The starting design is a 68-residue helical minibinder set against the lysozyme inhibitor LprI-like N-terminal domain-containing protein of Aurantimonas sp. 22II-16-19i.

Target sequence: MRRRPLARLSIMVAIIASGFGLQVTPTLAAEPAASDVAALRTCLEGSDEAACIGTLSDPCQERPDGSTTMGIAACLQEEQEAWDVILNERYKDAMSDARATDERLPEMGIDPDAAETLRAAQRAWIAYRDAECQRLYVANSEGTIRSIVYASCLNEMTARRAIDLRPQEM

Starting binder: MKEKYREALKELERVERENGKSRILMRALLRLFRMKGVVSKEEFKEFKKMSPDEFFRRMEELLKRRAS

Modelled complex:
């Protein structure tokens, strides 16, 4: 009963899992650096929020590892991930406001669908962004620029959405 | 200035006209040109602020001037 080859396989699996094997496993998306998100928040305190697009990716592109086609795309992806944090925070706040609205609407004889319609709009926006950026990628397939176009599209649309979900003032 | 950059500018302007994503395409091209040294760091900042129509016009003028 104890002559199963599993002990040798188990040892190889443990060595792989504790060594280079973990390098090839799927990993969760890396969290953006807190300083990256903070830089975007600081820029957004100014009066020209659209000018904040490129705050992280512009200087990143000037570094040696950022000054290639793949490096520029990676710089844009890093900025997109930081914008995504702000977008999700603002979406969470907008959903909280929508749910509060939905608590009031039945007393006024109105269907309470503010949260549902916001969620539907956000899902449609994600699908549109992904499809549109893919369309621009395909439209530029005959050039080396296509990876930069794709990454720039994802970054600018994500940043724009985060800006557009800004807190409402009374 | 290499003909490939002039051809890239013309192709991107054509795609922009057909697809309506002019600011995204403009800024992608500007990043490529900054990477290739076609524009300086200061020119990058200047062109980044332009409208798409002004960008393509001014960029074509720059490429013609540097082709001589």
């Amino acid at each position: 009963m104890r002559r199963r080859p599993l002990a040798r396989l188990s040892i190889m699996v443990a060595i792989i899992a504790s060594g280079f094997g973990l390098q090839v496993t799927p990993t969760l998306a890396a969290e953006p650096a807190a300083s990256d998100v903070a830089a975007l928040r600081t820029c957004l305190e100014g009066s020209d929020e659209a000018a904040c697009i490129g705050t992280l990716s512009d200087p990143c592109q000037e570094r040696p590892d950022g000054s290639t086609t793949m490096g520029i795309a990676a710089c844009l992806q890093e900025e997109q991930e930081a914008w995504d944090v702000i977008l999700n925070e603002r979406y969470k706040d907008a959903m909280s406001d929508a749910r509060a609205t939905d608590e009031r609407l039945p007393e006024m004889g109105i269907d309470p669908d503010a949260a549902e319609t916001l969620r539907a709009a956000q899902r449609a926006w994600i699908a549109y962004r992904d499809a549109e950026c893919q369309r621009l990628y395909v439209a530029n397939s005959e050039g080396t620029i296509r990876s930069i176009v794709y990454a720039s599209c994802l970054n600018e649309m994500t940043a724009r959405r985060a800006i557009d979900l800004r807190p409402q003032e009374m | 200035m290499k003909e490939k950059y002039r051809e890239a500018l013309k192709e991107l302007e054509r795609v922009e006209r057909e697809n309506g994503k002019s600011r995204i395409l403009m800024r992608a091209l500007l990043r490529l040109f900054r990477m290739k040294g076609v524009v300086s760091k200061e020119e990058f900042k200047e062109f980044k602020k332009m409208s798409p129509d002004e960008f393509f016009r001014r960029m074509e003028e720059l490429l013609k001037r540097r082709a001589s």

The binder's second helix lies across a hydrophobic patch formed by the target's Ile72, Ile145, Ile148 and Val149, while its basic side chains reach the target's Asp58, Glu62 and Glu156. All structures and binding effects here are computed and would need experimental confirmation. Each variant is compared with its parent, the best design so far.

## Positions 45, 51 and 53

Which way does K45A+S51D+D53E move predicted binding? Neither way. These binder positions make no lasting contact with the target before or after, and the parent stays.

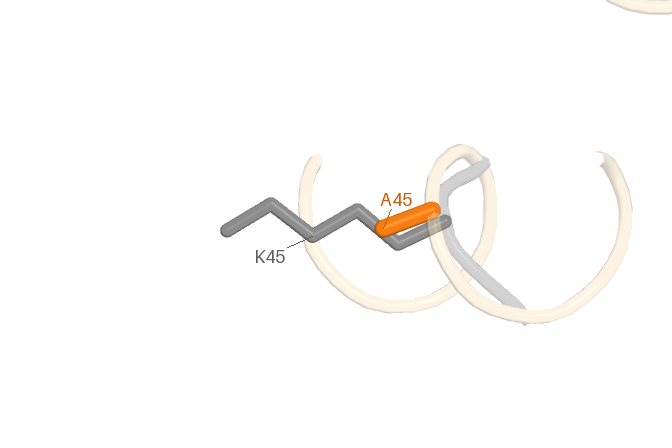
K45A, with no target residue near enough to draw; close-ups show old side chains gray, new ones orange and target residues blue. These views use one predicted model apiece and draw its polar contacts as dashes; only those that persist from model to model count as bonds in the text.

## Position 32

Would L32Y leave predicted binding unaffected? Yes, essentially. Tyrosine rests against the target's Ile145 and Ile148 as leucine does, so the site seems to accommodate a ring. The edit is not adopted.

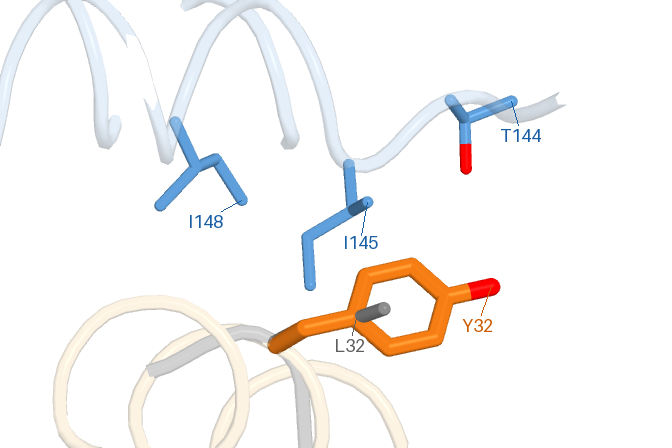
L32Y beside target Thr144, Ile145 and Ile148.

## Positions 19, 27 and 35

What is N19Q+R27Y+M35T likely to do to binding? It is predicted to enhance it greatly, and becomes the parent.

The binder's residue 19 switches its hydrogen bonding from target Arg135 to Asn140, which the binder's Arg14 now also reaches. Tyr27 trades arginine's salt bridge with target Glu156 for a hydrogen bond to Asp58. Thr35 packs less broadly than methionine but bonds to the backbone of target Ser67. No single edit can be credited.

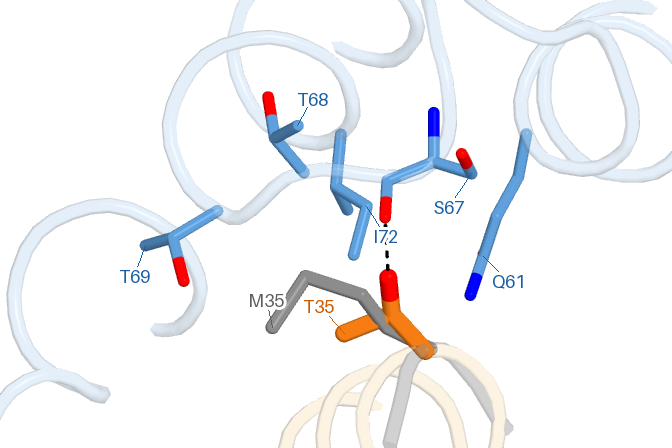
M35T with target Ser67, Thr68 and Ile72.

## Positions 14, 31 and 44

In which direction does R14L+R31I+F44Y take predicted binding? Sharply downward, with no reliable bound arrangement.

In the parent, the binder's Arg31 lays its long stem against target Ile72, Leu76 and Ile148 and pairs its charge with Asp58. Short, nonpolar isoleucine cannot do both. That is a plausible cause, although Leu14 also cannot keep arginine's hydrogen bond to target Asn140, and Tyr44 adds a hydroxyl near target Asp58.

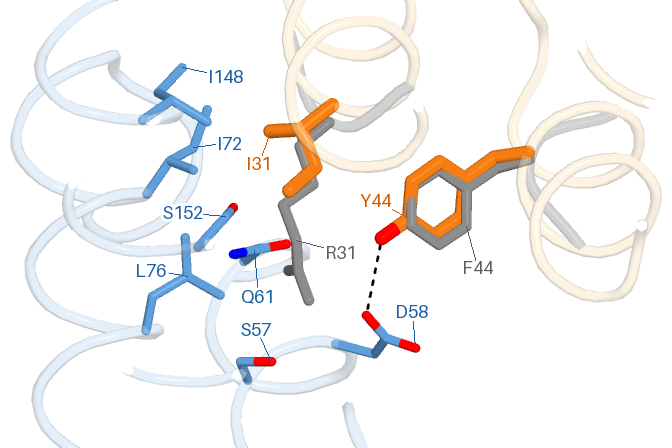
R31I+F44Y with target Asp58, Gln61, Ile72 and Ile148.

## Position 40

Is it true that S40D makes no difference to predicted binding? Essentially, yes. This binder loop position has no sustained target contact with either side chain, and the parent stands.

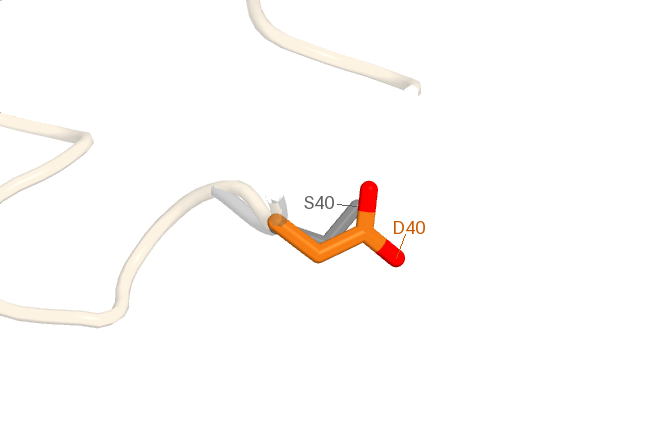
S40D, with no target residue near enough to draw.

## Positions 16, 32 and 35

What should we expect from E16R+L32Y+T35M? Better predicted binding, so all three edits carry forward.

The binder's Tyr32 keeps leucine's packing and this time also hydrogen-bonds to target Thr144. Met35 gives up threonine's backbone bond to spread over target Ser67, Thr68 and Ile72. Residue 16 stays out of contact. L32Y alone was neutral on an earlier parent, so the gain may depend on the combination.

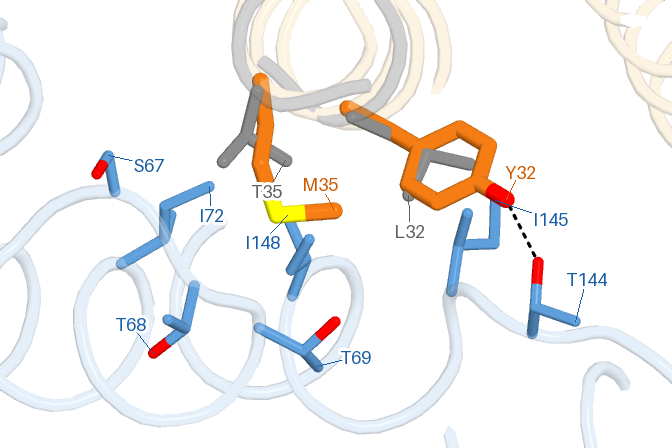
T35M+L32Y with target Thr68, Ile72, Thr144 and Ile148.

## Position 35

Does M35F shift predicted binding up or down? Neither. Phenylalanine covers the same target residues as methionine, suggesting that either large nonpolar side chain serves. Met35 stays.

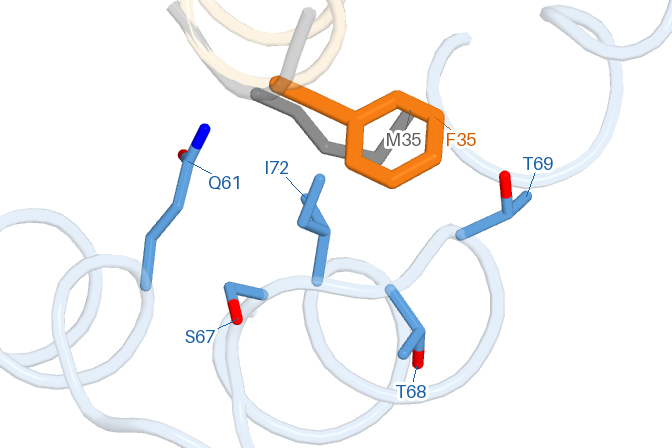
M35F with target Ser67, Thr68 and Ile72.

## Positions 15, 23 and 32

Would V15D+R23N+Y32W leave binding unaffected? No, it is predicted to drop steeply.

The binder's Asn23 cannot form arginine's salt bridge with target Glu156, and Trp32 packs against target Thr144 without tyrosine's hydrogen bond. Asp15 puts a charge where valine grazed target Ile145, and the binder's Arg14 and Gln19 lose their bonds to target Asn140. Any of these could contribute.

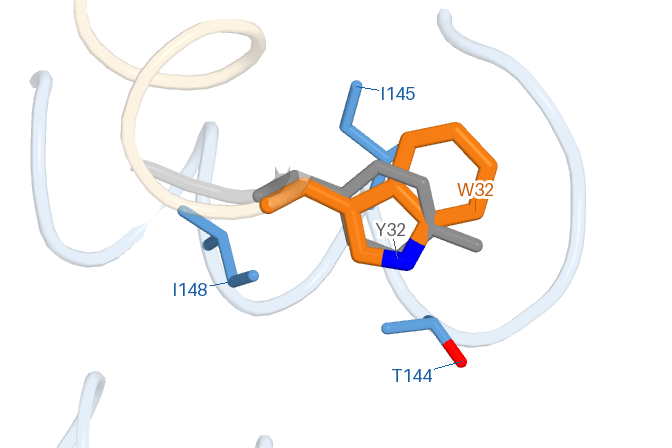
Y32W with target Thr144, Ile145 and Ile148.

## Positions 24, 34 and 35

What is I24M+R34K+M35Q likely to do? Greatly diminish predicted binding.

The contacts explain this only partly. The binder's Lys34 keeps the salt bridge to target Glu62, and Met24 adds target Ser152 to isoleucine's contacts. However, polar Gln35 loses target Ser67, and the binder's Leu25 and Ala28 slip off target Val149 and Ile148, hinting at a less snug helix.

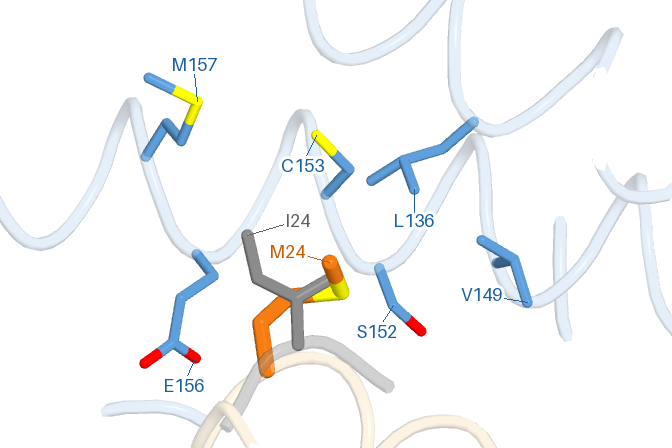
I24M with target Ser152, Cys153 and Glu156.

## Positions 18, 23 and 35

Which way does predicted binding go with E18L+R23L+M35F? Far down.

M35F alone was neutral on this parent, which points toward the other edits. The binder's Leu23 loses arginine's contact with target Glu156, while Leu18 only brushes target Ala139 and Asn140. The binder's Gln19 and Tyr27 also lose their hydrogen bonds.

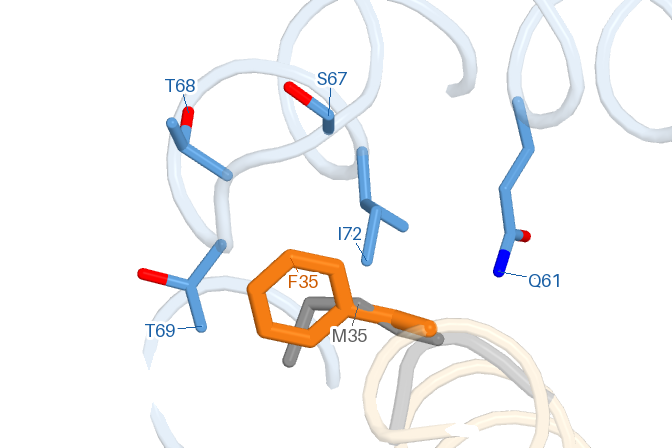
M35F with target Ser67, Thr68 and Ile72.

## Positions 24, 29 and 31

Is binding indifferent to I24E+L29D+R31H? No, predicted binding falls heavily, and no dependable complex emerges.

In the parent's arrangement, the binder's Glu24 would face like-charged target Glu156, and Asp29 would sit beside nonpolar target Ile145. His31 lacks arginine's reach and reliable positive charge. All three are plausible mismatches.

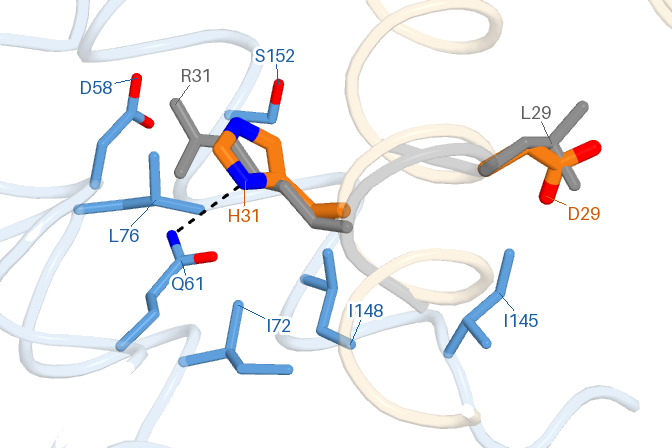
R31H+L29D with target Asp58, Gln61, Ile145 and Ile148.

## Positions 18, 25 and 50

What is the likely effect of E18K+L25H+M50K? Next to none on predicted binding, so the parent stays.

The binder's Lys18 gains a salt bridge to target Glu142. His25 keeps leucine's contact with target Val149, adds Leu136 and bonds to Asn140, while residue 50 remains out of contact. The binder's Gln19 and Lys48 lose hydrogen bonds, perhaps offsetting these gains.

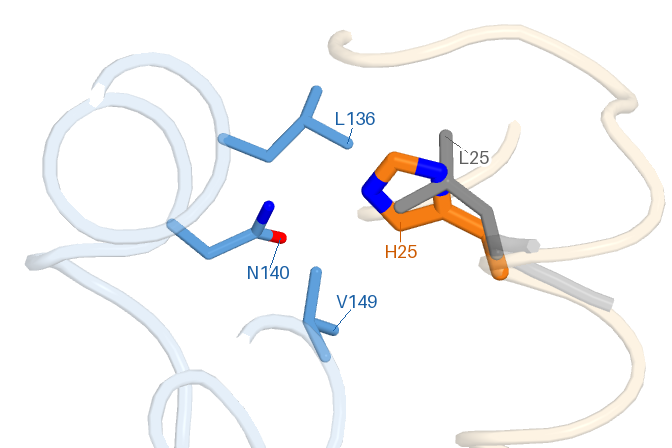
L25H with target Leu136, Asn140 and Val149.

## Positions 14, 23 and 32

Where does R14Q+R23L+Y32N send predicted binding? Steeply downward.

The binder's Gln14 loses the hydrogen bond to target Asn140, and Leu23 the salt bridge to Glu156. Small, polar Asn32 still touches target Ile145 but gives up Ile148 and Thr144. These losses cannot be weighed separately.

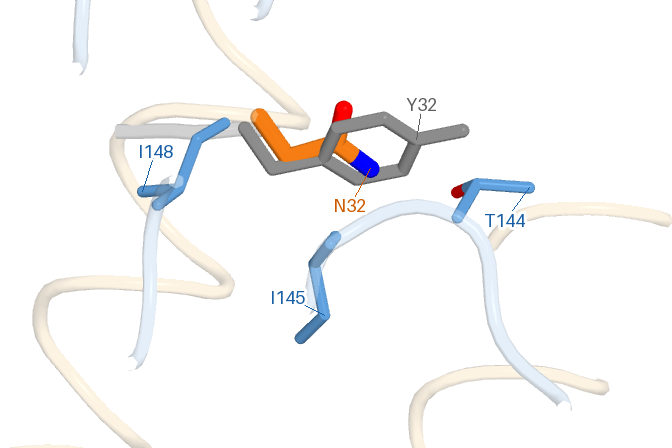
Y32N with target Thr144, Ile145 and Ile148.

## Position 15

Would an edit as small as V15I leave binding unaffected? No, predicted binding rises, and this variant becomes the parent.

Valine on the binder's first helix only grazes target Ile145, whereas isoleucine, one carbon larger, packs against it. Better filling of this hydrophobic edge probably explains the gain. The binder's Tyr27 and Met35 also extend their packing, though Leu25 leaves target Val149.

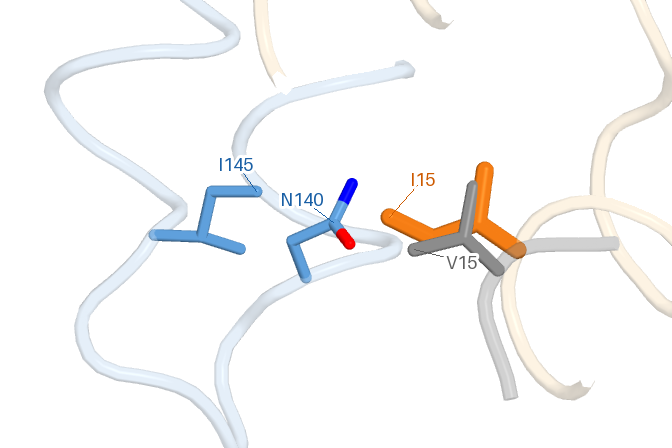
V15I with target Asn140 and Ile145.

## Position 48

What is K48R likely to do to binding? Diminish it, according to the prediction.

Arginine keeps lysine's salt bridge with target Asp58 and hydrogen bond to the Ile53 backbone, so local contacts do not explain the decline. Its bulkier tip may disturb the fit, since the binder's Tyr27 loses its own bond to that backbone and Arg23 leaves target Glu156.

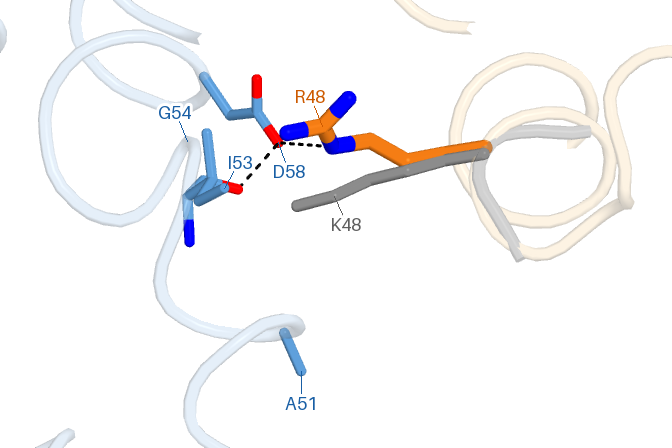
K48R with target Ile53, Gly54 and Asp58.

## Position 27

In which direction does Y27A move predicted binding? It stays about level, and Tyr27 is kept.

Alanine gives up tyrosine's contacts with target Ile53 and Asp58 and touches Glu156 instead. The binder's Arg23 also loses its salt bridge to target Glu156, while Arg31 gains a hydrogen bond to target Gln61. Neither the ring nor that bridge seems indispensable here.

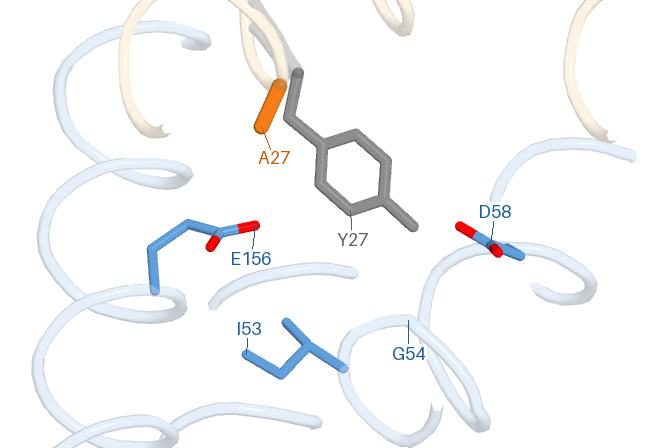
Y27A with target Ile53, Asp58 and Glu156.

## Positions 29, 44 and 48

Is it true that L29Q+F44Y+K48R leaves binding unaffected? No, the prediction is much poorer.

K48R is already unfavorable alone. In addition, polar Gln29 on the binder loosens leucine's packing on target Ile145, and the binder's Arg23 approaches like-charged target Arg160. Tyr44's new hydrogen bond to target Asp58 apparently cannot compensate.

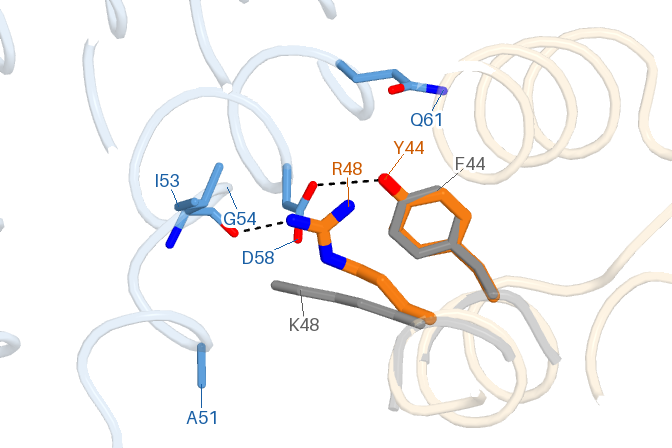
K48R+F44Y with target Ile53, Asp58 and Gln61.

## What this target wants

The best design carries V15I+E16R+N19Q+R27Y+L32Y and is predicted to bind far better than the start, with a confidently modelled interface.

Final binder: MKEKYREALKELERIRREQGKSRILMYALLRYFRMKGVVSKEEFKEFKKMSPDEFFRRMEELLKRRAS

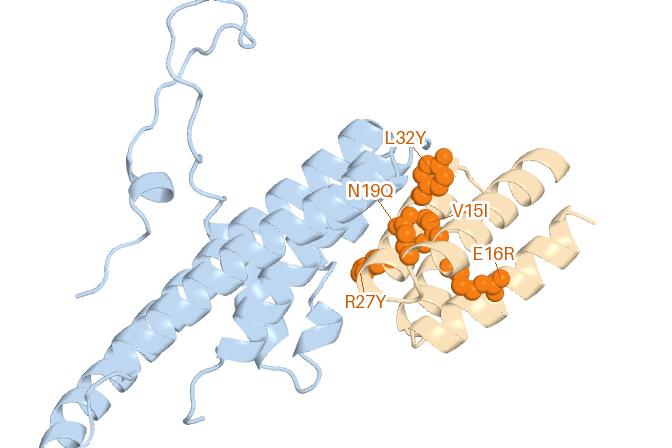
The final complex, with the target pale blue, the binder pale orange and side chains that differ from the start as orange spheres.

The predictions favor nonpolar cover for the target's hydrophobic patch: the binder's Ile15 and Leu29 on target Ile145, Ala28 on Ile148 and Val149, leucine or tyrosine at binder position 32, and methionine or phenylalanine at 35 over target Ile72. The binder's Ile24 rests on target Cys153. The binder's Arg31 appears central, packing on target Gln61, Ile72, Leu76 and Ile148 while hydrogen-bonding to Ser152.

Around this core, they favor hydrogen-bonding side chains at binder positions 14 and 19 for target Asn140, and basic ones at 23, 34 and 48 for target Glu156, Glu62 and Asp58. Lysine fares better than arginine at 48, while position 27 tolerates alanine.

They argue against replacing the binder's Arg14, Arg23 or Arg31, or placing acidic residues at 15, 24 or 29, although these warnings all come from combined edits. Changing only binder positions that make no target contact brings no predicted gain.